A glutamate on a helix of the target, a bacterial carboxymuconolactone decarboxylase-like domain-containing protein, sat between positive side chains from both chains of an antibody Fv. Nothing here was measured experimentally: all structures and binding effects are computational predictions.

Target sequence: MEKGPHYAKGREIRRQLLGERTVERMAQTVYDDPMMNKFGDYASEAVFGMLWGRPGLDLKTRALICVVSDTATHAWPELKIHLRMARNMGWTEEELSEALLHMGGYVGLPSVREGLLVARELFREMREEGEGAAP

Starting Fv: VH: EVKLEESGGGLVQPGGSMKLSCAASGFTFSKIKMDWVRQSPEKGLEWVAEIKTKREDYAIHYAESVKGRFTVSRDDSKSSVYLQMNSLRAEDTGIYYCSGGVGDYWGQGTLVTVSA VL: QVVLTQSPGIMSASPGEKVTITCSASSSVYYMYWFQQKPGTSPKLWIYSTSSRESGVPARFRGSGSGTSYSLTISRMEAEDAATYYCQQRDESSKTFGGGTKLEIK

The predicted pose of the binder on its target:
Amino acid sequence: MEKGPHYAKGREIRRQLLGERTVERMAQTVYDDPMMNKFGDYASEAVFGMLWGRPGLDLKTRALICVVSDTATHAWPELKIHLRMARNMGWTEEELSEALLHMGGYVGLPSVREGLLVARELFREMREEGEGAAP
Amino acid sequence: EVKLEESGGGLVQPGGSMKLSCAASGFTFSKIKMDWVRQSPEKGLEWVAEIKTKREDYAIHYAESVKGRFTVSRDDSKSSVYLQMNSLRAEDTGIYYCSGGVGDYWGQGTLVTVSA
Amino acid sequence: QVVLTQSPGIMSASPGEKVTITCSASSSVYYMYWFQQKPGTSPKLWIYSTSSRESGVPARFRGSGSGTSYSLTISRMEAEDAATYYCQQRDESSKTFGGGTKLEIK
């Protein structure tokens, strides 16, 4: 896929959101074949370059929007990724738990319950990584 | 088992040239960005250059202290990274390591001595 | 280019003592990396992404910080911890190291 004018900025933002180590691990596991590379290249440009790179909202706020959207649409694998981005951008575990709980009044308790379970697992994984667990 | 093996170091006169090589095994070399890092007693560890992967268009960056004099390259088919060093100076003396990823992988280093 | 200043340059600590090594950046960075090096060996990644320990690193090591101020702490010094520690930042165009902190056992 030919890379457009937003690709490099998108790659940089994605590295900031996930951390360089996580990006490299994903390049060796998730984005390690032509099909997933096409998707990853498109997302790097169209999503991270063209949307996340816009002025007007900071990366921290944009990460929260994604957490809310994923919970409402039941995109559980994406929720786990966006929760990591949110943590890396400075949202605390407590703040993210409150955000998910707040959604209960607007998207219903079953969605919130599943979102909280995904968050619990992600928070545990990140704590374990900080304690020297293999990624 | 991951291995990085540098070679090509030695004694060289100021103004001279030298090419370092680093052969990699035990990981998917083409998907890992590579760096050259040198070490001297006076400055400790000093980053020299990086070369990124094919997906990142083999993007290259250099430390200001070596820009214009050093050229980094890689050959994914040989799982190797290279450092061409020209116009060498006394301050380039040190142990040169190749390093992969975010510093996940390091070779044993090769000594470069720039002395009259 | 981001300049990293480590402090102290050299220090000694007794077994069991708490050790803190600092790394100050000339401008804000997102993450800090720490490397351990013993004489005659290659550097080893020790802490990545500010606070995550590399596999095999003892639990007594903790990385922390944000913005321009980062630290590596050893809660209880052990003889095997004597080494030189380097911080590194990894922005898009450069991967600069701090000057190093030589930690000796008393």
């Amino acid at each position: 896929m030919e890379k457009g004018p937003h690709y490099a900025k998108g790659r940089e933002i994605r590295r900031q959101l996930l951390g360089e180590r996580t990006v490299e691990r994903m390049a060796q596991t998730v984005y390690d074949d032509p099909m997933m590379n096409k998707f990853g290249d498109y997302a790097s440009e169209a999503v991270f370059g063209m949307l996340w790179g816009r002025p007007g909202l900071d990366l921290k706020t944009r990460a929260l929007i994604c957490v809310v959207s994923d919970t409402a649409t039941h995109a559980w694998p994406e929720l786990k990724i966006h929760l990591r981005m949110a943590r890396n951008m400075g949202w605390t575990e407590e703040e993210l738990s409150e955000a998910l709980l707040h959604m209960g009044g607007y998207v219903g308790l079953p969605s919130v319950r599943e979102g909280l379970l995904v968050a619990r697992e992600l928070f545990r994984e990140m704590r374990e990584e900080g304690e020297g667990a293999a990624p | 088992e991951v291995k990085l093996e540098e070679s090509g170091g030695g004694l060289v006169q100021p103004g001279g040239s030298m090419k370092l090589s680093c052969a990699a095994s035990g990981f998917t070399f083409s998907k890992i960005k590579m760096d050259w890092v040198r070490q001297s007693p006076e400055k400790g560890l000093e980053w020299v250059a990086e070369i990124k992967t094919k997906r990142e268009d083999y993007a290259i960056h250099y430390a200001e202290s070596v820009k214009g004099r050093f050229t980094v390259s890689r050959d994914d088919s040989k799982s190797s990274v290279y450092l061409q060093m020209n116009s060498l100076r006394a301050e380039d003396t040190g142990i040169y390591y190749c390093s992969g990823g975010v510093g996940d992988y390091w070779g044993q280093g090769t000594l470069v001595t720039v002395s009259a | 280019q981001v300049v990293l200043t480590q402090s102290p340059g050299i220090m000694s600590a007794s077994p069991g003592e708490k050790v803190t090594i600092t790394c100050s950046a000339s401008s804000s960075v997102y993450y800090m990396y720490w490397f351990q090096q013993k004489p005659g060996t290659s550097p080893k990644l020790w802490i990545y992404s500010t606070s995550s320990r590399e596999s095999g690193v003892p639990a007594r090591f903790r990385g922390s910080g944000s913005g321009t101020s980062y630290s590596l702490t050893i809660s209880r010094m052990e003889a095997e911890d004597a080494a030189t520690y380097y911080c590194q930042q990894r922005d898009e165009s450069s991967k600069t190291f701090g000057g190093g902190t030589k930690l000796e056992i008393k």

Numbering runs sequentially along each chain, without an antibody scheme. The glutamate, target Glu20, formed salt bridges with heavy-chain Lys33 and light-chain Arg90, while neighbouring target Arg21 paired with heavy-chain Asp104 and light-chain Glu54. Each variant was built on and compared with the reference, the best design so far, initially the starting Fv.

With light-chain R90E and E92Q in place, the Fv was predicted to bind far worse. In CDR-L3, Glu90 gained a salt bridge to target Arg15 but put a negative charge beside target Glu20, which also lost its bridge to heavy-chain Lys33. Gln92 rested against target Glu12, giving up the bridge Glu92 had made to Arg15. Repulsion at Glu20 was a likely cost, although the substitutions were not separated.

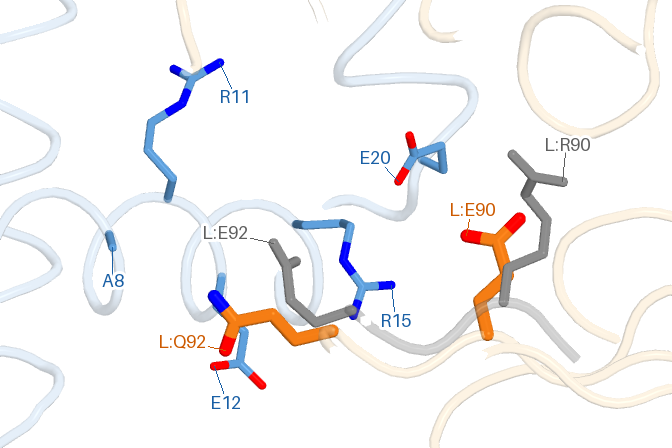
Light-chain R90E and E92Q near target Glu12, Arg15 and Glu20, with old side chains gray, new ones orange and target residues blue. Throughout, dashed lines are the polar contacts of just the one model drawn; the description keeps to bonds found in a majority of the models.

Heavy-chain K31A with light-chain E54W probably made a much worse binder, according to the prediction. Lys31 in CDR-H1 had hydrogen-bonded to the backbone of target Asp32, and Glu54 in CDR-L2 had paired with target Arg21. The variant could not be placed reliably on the target, so its contacts were unknown. Both substitutions removed a charged partner, and either could have been responsible.

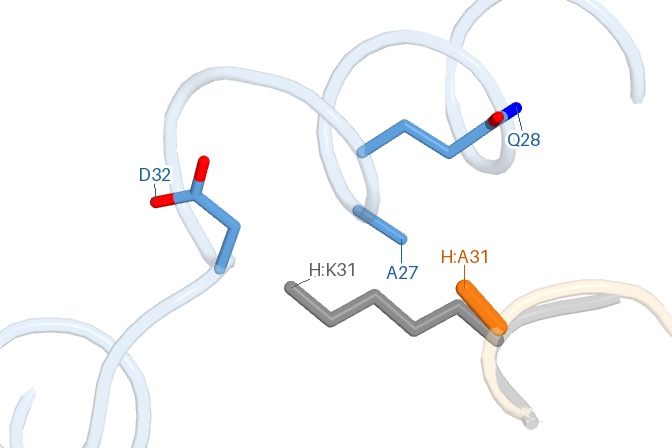
Heavy-chain K31A, laid onto the reference pose, near target Ala27, Gln28 and Asp32.

The light-chain E92Y variant, set against the reference, was a weaker binder in the model. The salt bridge from Glu92 to target Arg15 disappeared, and the tyrosine found no lasting contact. This suggested that a neutral ring could not replace the carboxylate in this reference.

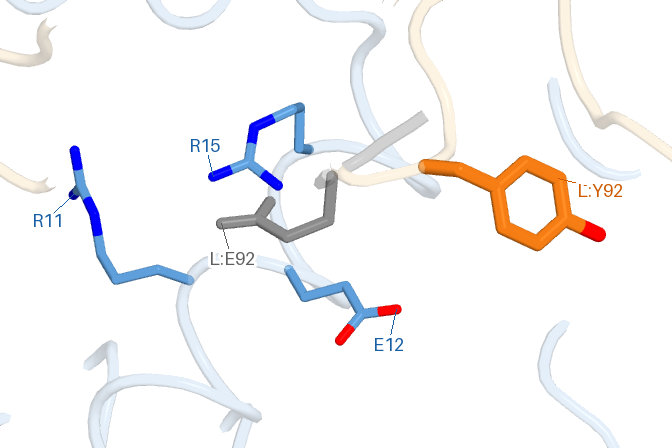
Light-chain E92Y near target Arg11, Glu12 and Arg15.

With light-chain S55Q, predicted binding stayed about the same. Ser55 in CDR-L2 had only grazed target Gly132, and the longer glutamine merely brushed Gly132 and Ala134. The position appeared too peripheral for this polar exchange to matter, and serine was retained.

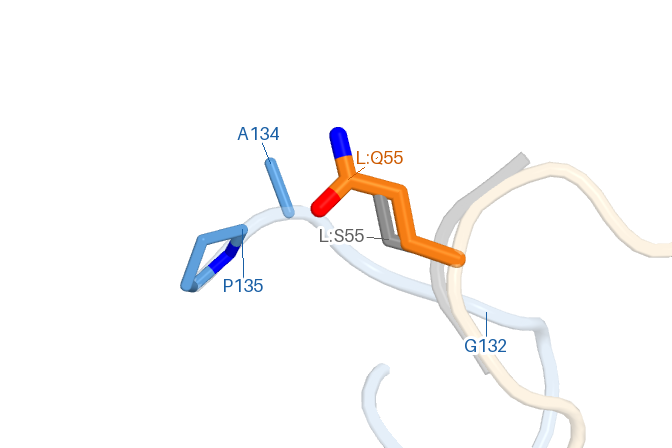
Light-chain S55Q near target Gly132, Ala134 and Pro135.

Heavy-chain K54Q with V102H gave what was computed to be a worse binder. Lys54 in CDR-H2 had scarcely reached target Lys3, and Gln54 made no consistent contact. Val102 in CDR-H3 had lain against target Glu20 and Arg21, whereas histidine kept only Glu20. Heavy-chain Lys33 also lost its packing and salt bridge with Glu20. The larger ring may have disturbed this cluster, though a contribution from K54Q could not be excluded.

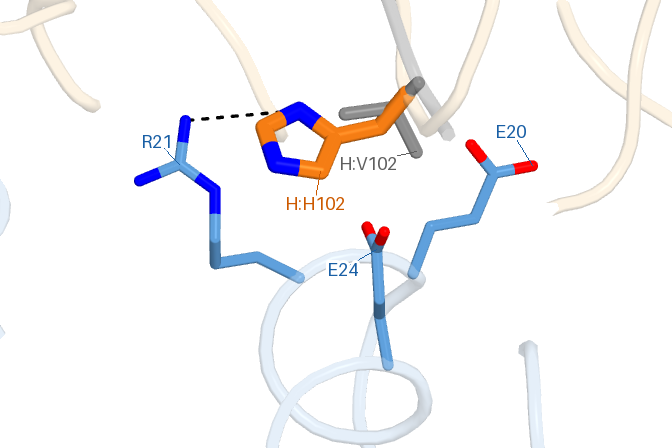
Heavy-chain V102H near target Glu20, Arg21 and Glu24.

The variant combining heavy-chain I32N and light-chain Y31S was predicted to be a far weaker binder than the reference. Ile32 in CDR-H1 had rested on target Gln28. Tyr31 in CDR-L1 had covered target Gln16 and Gly19 and hydrogen-bonded to the Gln16 backbone. No dependable arrangement of the new complex emerged. Serine lacks tyrosine's reach and broad surface, but this pair alone could not assign the loss.

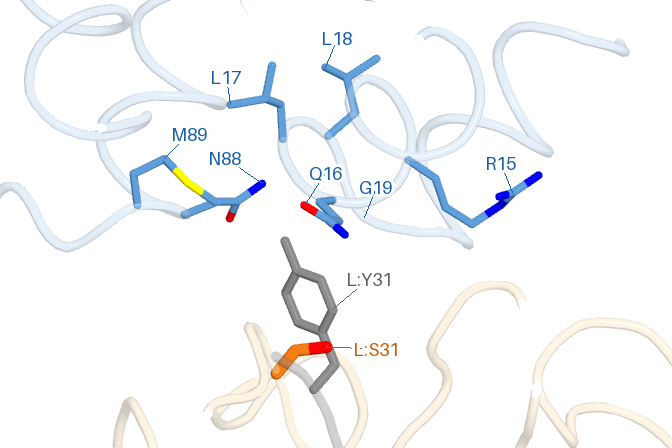
Light-chain Y31S near target Gln16, Leu17, Leu18, Gly19 and Asn88.

With heavy-chain I32N and light-chain S51Y in place, the Fv was expected to bind better. Asn32 replaced nonpolar contact with a hydrogen bond to target Gln28, a natural pairing of amides. In CDR-L2, Ser51 had skimmed target Gly130, while Tyr51 lay against Glu131. Hydrogen bonds also appeared between the heavy-chain Lys31 backbone and target Gln28, and between light-chain Tyr30 and target Gln16.

Neither substitution could be credited alone, but the tolerance of Asn32 here pointed to Y31S as the likelier cause of the preceding loss. Both I32N and S51Y were carried forward in the new reference.

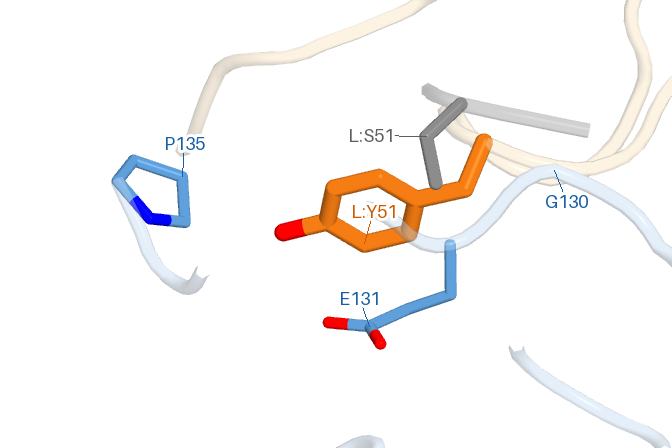
Light-chain S51Y near target Gly130, Glu131 and Pro135.

Light-chain R53Y was, by prediction, a much worse binder. In the new reference, Arg53 of CDR-L2 hydrogen-bonded to the backbone of target Glu128. Tyrosine lost that bond, kept the main-chain bond to target Glu129, and spread over Gly130 to Gly132 with a hydrogen bond to Glu131. Meanwhile, light-chain Tyr51 came off Glu131, and light-chain Tyr33 lost its bond to the target Glu20 backbone. The new contacts apparently did not repay those displaced.

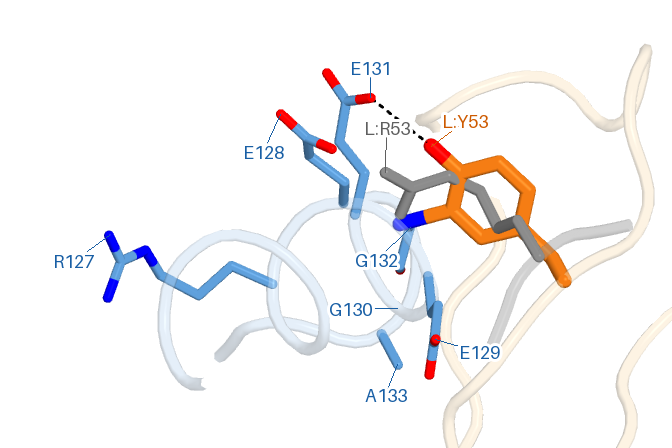
Light-chain R53Y beside the target stretch from Arg127 to Ala133.

The heavy-chain R55S variant was a roughly equivalent binder to the reference in the model. Arg55 in CDR-H2 had leaned on and hydrogen-bonded to target Asn37, whereas Ser55 bonded through its backbone to target Lys3 and Tyr7. Light-chain Tyr51 gained contact with target Gly130, and light-chain Arg62 bonded to the target Gly132 backbone. Gains and losses may have balanced, and Arg55 stayed.

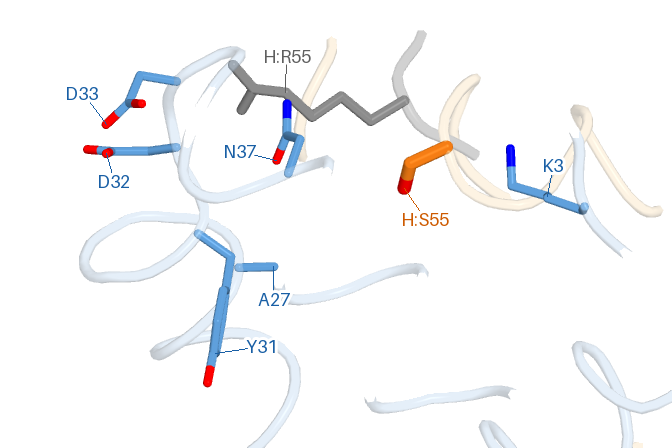
Heavy-chain R55S near target Lys3, Tyr31 and Asn37.

With heavy-chain D57N and G103S, the Fv was computed to bind far worse. Position 57 in CDR-H2 only grazed target Lys3 before and after, and position 103 in CDR-H3 had no persistent target contact in either form. Their own contacts therefore did not explain the result. Elsewhere, light-chain Tyr33 and Arg53 lost their bonds to the backbones of target Glu20 and Glu128, respectively. An indirect change in loop shape, perhaps from replacing glycine, was possible.

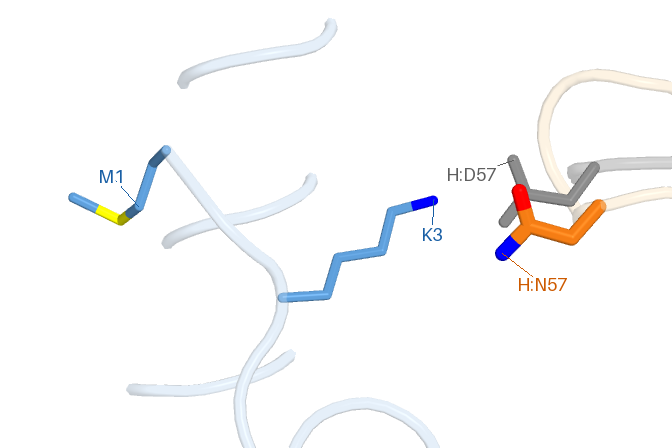
Heavy-chain D57N near target Met1 and Lys3.

Heavy-chain K52E probably made a better binder, the prediction indicated. Lys52 in CDR-H2 had sat near the similarly charged target Arg15, while Glu52 formed a salt bridge with target Arg11. Heavy-chain Arg55 also gained a bond to the target Tyr31 backbone.

There were apparent costs: heavy-chain Glu52 and Glu50 lay near target Glu24 and Glu20, respectively, and light-chain Glu92 lost its bridge to Arg15. Presenting an acid to this arginine-rich face seemed to outweigh them, and the variant became the reference.

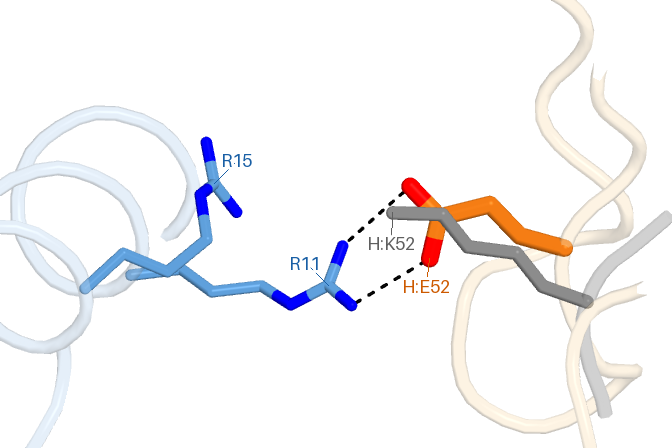
Heavy-chain K52E near target Arg11 and Arg15.

The heavy-chain K33Y variant, set against this reference, was predicted to bind more weakly. Lys33 in CDR-H1 had bridged to target Glu20 and lain against Glu24, despite the nearby positive charge of Arg11. Tyrosine hydrogen-bonded to Arg11 but gave up both glutamates. Holding those acidic residues seemed worth more than relieving the repulsion.

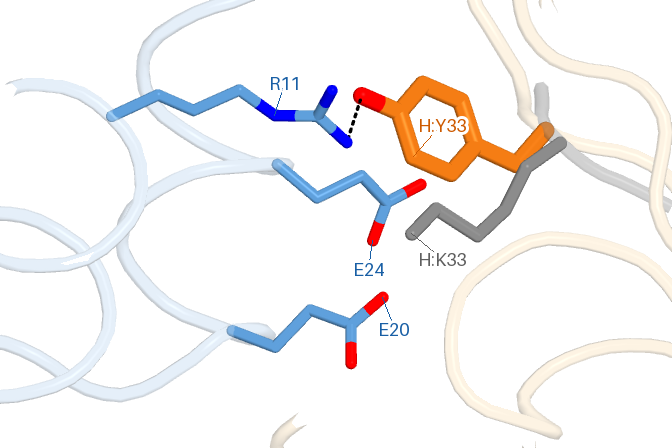
Heavy-chain K33Y near target Arg11, Glu20 and Glu24.

With heavy-chain R55I and E56D in place, modelled binding was worse. In this reference, Arg55 hydrogen-bonded to target Lys3, Tyr31 and Asn37 and formed a salt bridge with Asp41; isoleucine made only glancing contacts. Asp56 kept Glu56's bridge to target Arg11, but the shorter acid lost its hold on target Tyr7 and sat near Glu24. Either substitution could have mattered, since the neutral R55S result came from a reference in which Arg55 was less engaged.

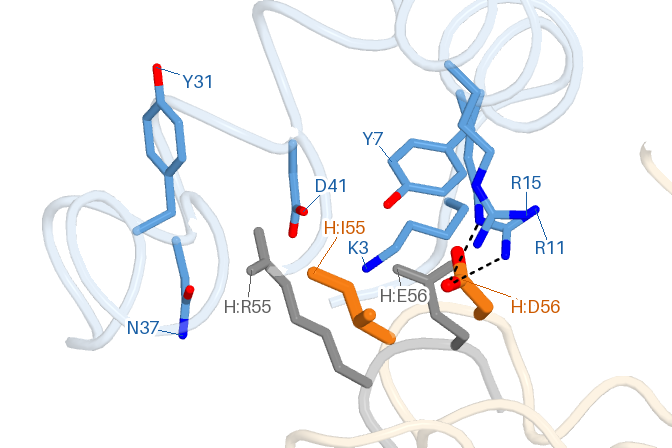
Heavy-chain R55I and E56D near target Tyr7, Arg11, Asn37 and Asp41.

Light-chain R53L yielded a binder expected to be worse. Leucine retained the main-chain bond to target Glu129 and settled against Gly130, but could not hydrogen-bond to the Glu128 backbone. Light-chain Tyr51 again left target Glu131, and light-chain Arg62 lost its bond to the target Ala133 backbone. The losses shared with R53Y suggested that arginine helped hold this end of the target against CDR-L2.

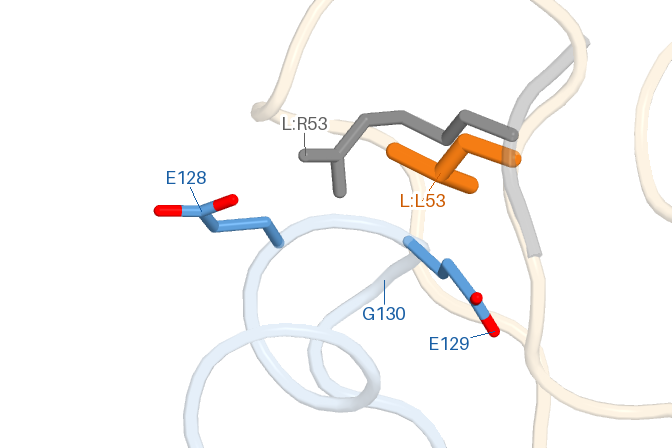
Light-chain R53L near target Glu128, Glu129 and Gly130.

The heavy-chain V102I variant was a weaker binder than the reference by prediction. Valine had fitted against target Glu20, Arg21 and Glu24, whereas isoleucine lost Glu24. Despite some gains elsewhere, heavy-chain Lys33 lost its bridge to Glu20 and heavy-chain Asn32 its bond to target Gln28. As with histidine, extra bulk here may have unsettled the neighbouring salt bridge.

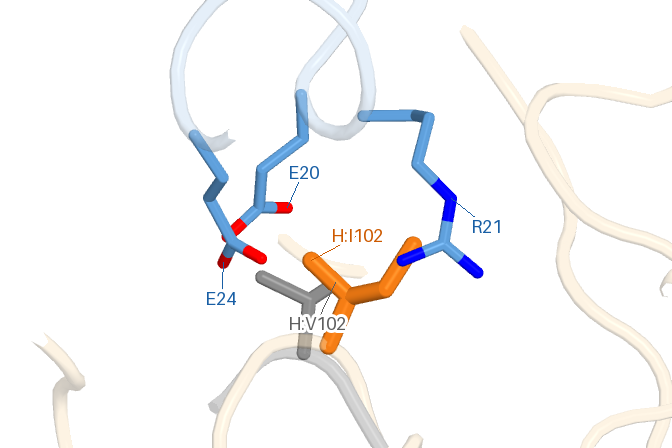
Heavy-chain V102I near target Glu20, Arg21 and Glu24.

The best design overall carried heavy-chain I32N and K52E with light-chain S51Y. It was predicted to bind far better than the starting Fv, and its interface was modelled with confidence.

Final Fv: VH: EVKLEESGGGLVQPGGSMKLSCAASGFTFSKNKMDWVRQSPEKGLEWVAEIETKREDYAIHYAESVKGRFTVSRDDSKSSVYLQMNSLRAEDTGIYYCSGGVGDYWGQGTLVTVSA VL: QVVLTQSPGIMSASPGEKVTITCSASSSVYYMYWFQQKPGTSPKLWIYSTYSRESGVPARFRGSGSGTSYSLTISRMEAEDAATYYCQQRDESSKTFGGGTKLEIK

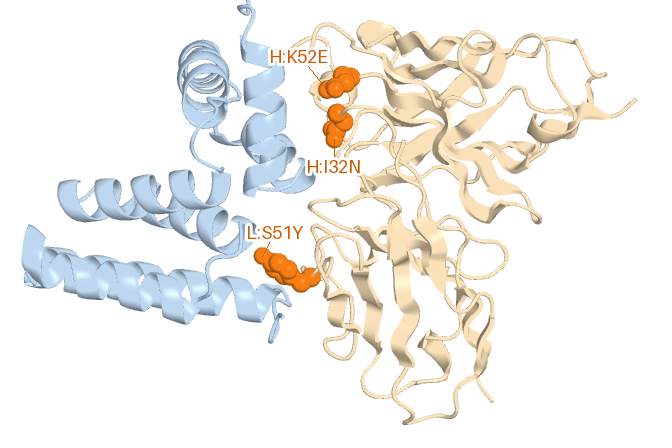
The whole final complex, with the target pale blue, the binder pale orange and side chains differing from the start as orange spheres.

Overall, the predictions favored matching charge patch by patch. Target Glu20 took positive partners at heavy-chain 33 and light-chain 90, Arg21 took acids at heavy-chain 104 and light-chain 54, and Arg11 took glutamates at heavy-chain 52 and 56. Compact valine suited heavy-chain 102. Around this core, the favored design placed light-chain Tyr31 over target Gln16 to Gly19, heavy-chain Asn32 at target Gln28, light-chain Tyr51 on target Glu131 and light-chain Arg53 at the target Glu128 backbone. Single substitutions supported heavy-chain Lys33, Glu52 and Val102 and light-chain Arg53 most directly, along with light-chain Glu92 in the starting Fv; the other preferences rested on paired substitutions or modelled contacts alone.

The predictions disfavored removing the positive partners of Glu20, enlarging heavy-chain 102, exchanging light-chain Arg53 for an aromatic or aliphatic side chain and, probably, shrinking light-chain Tyr31.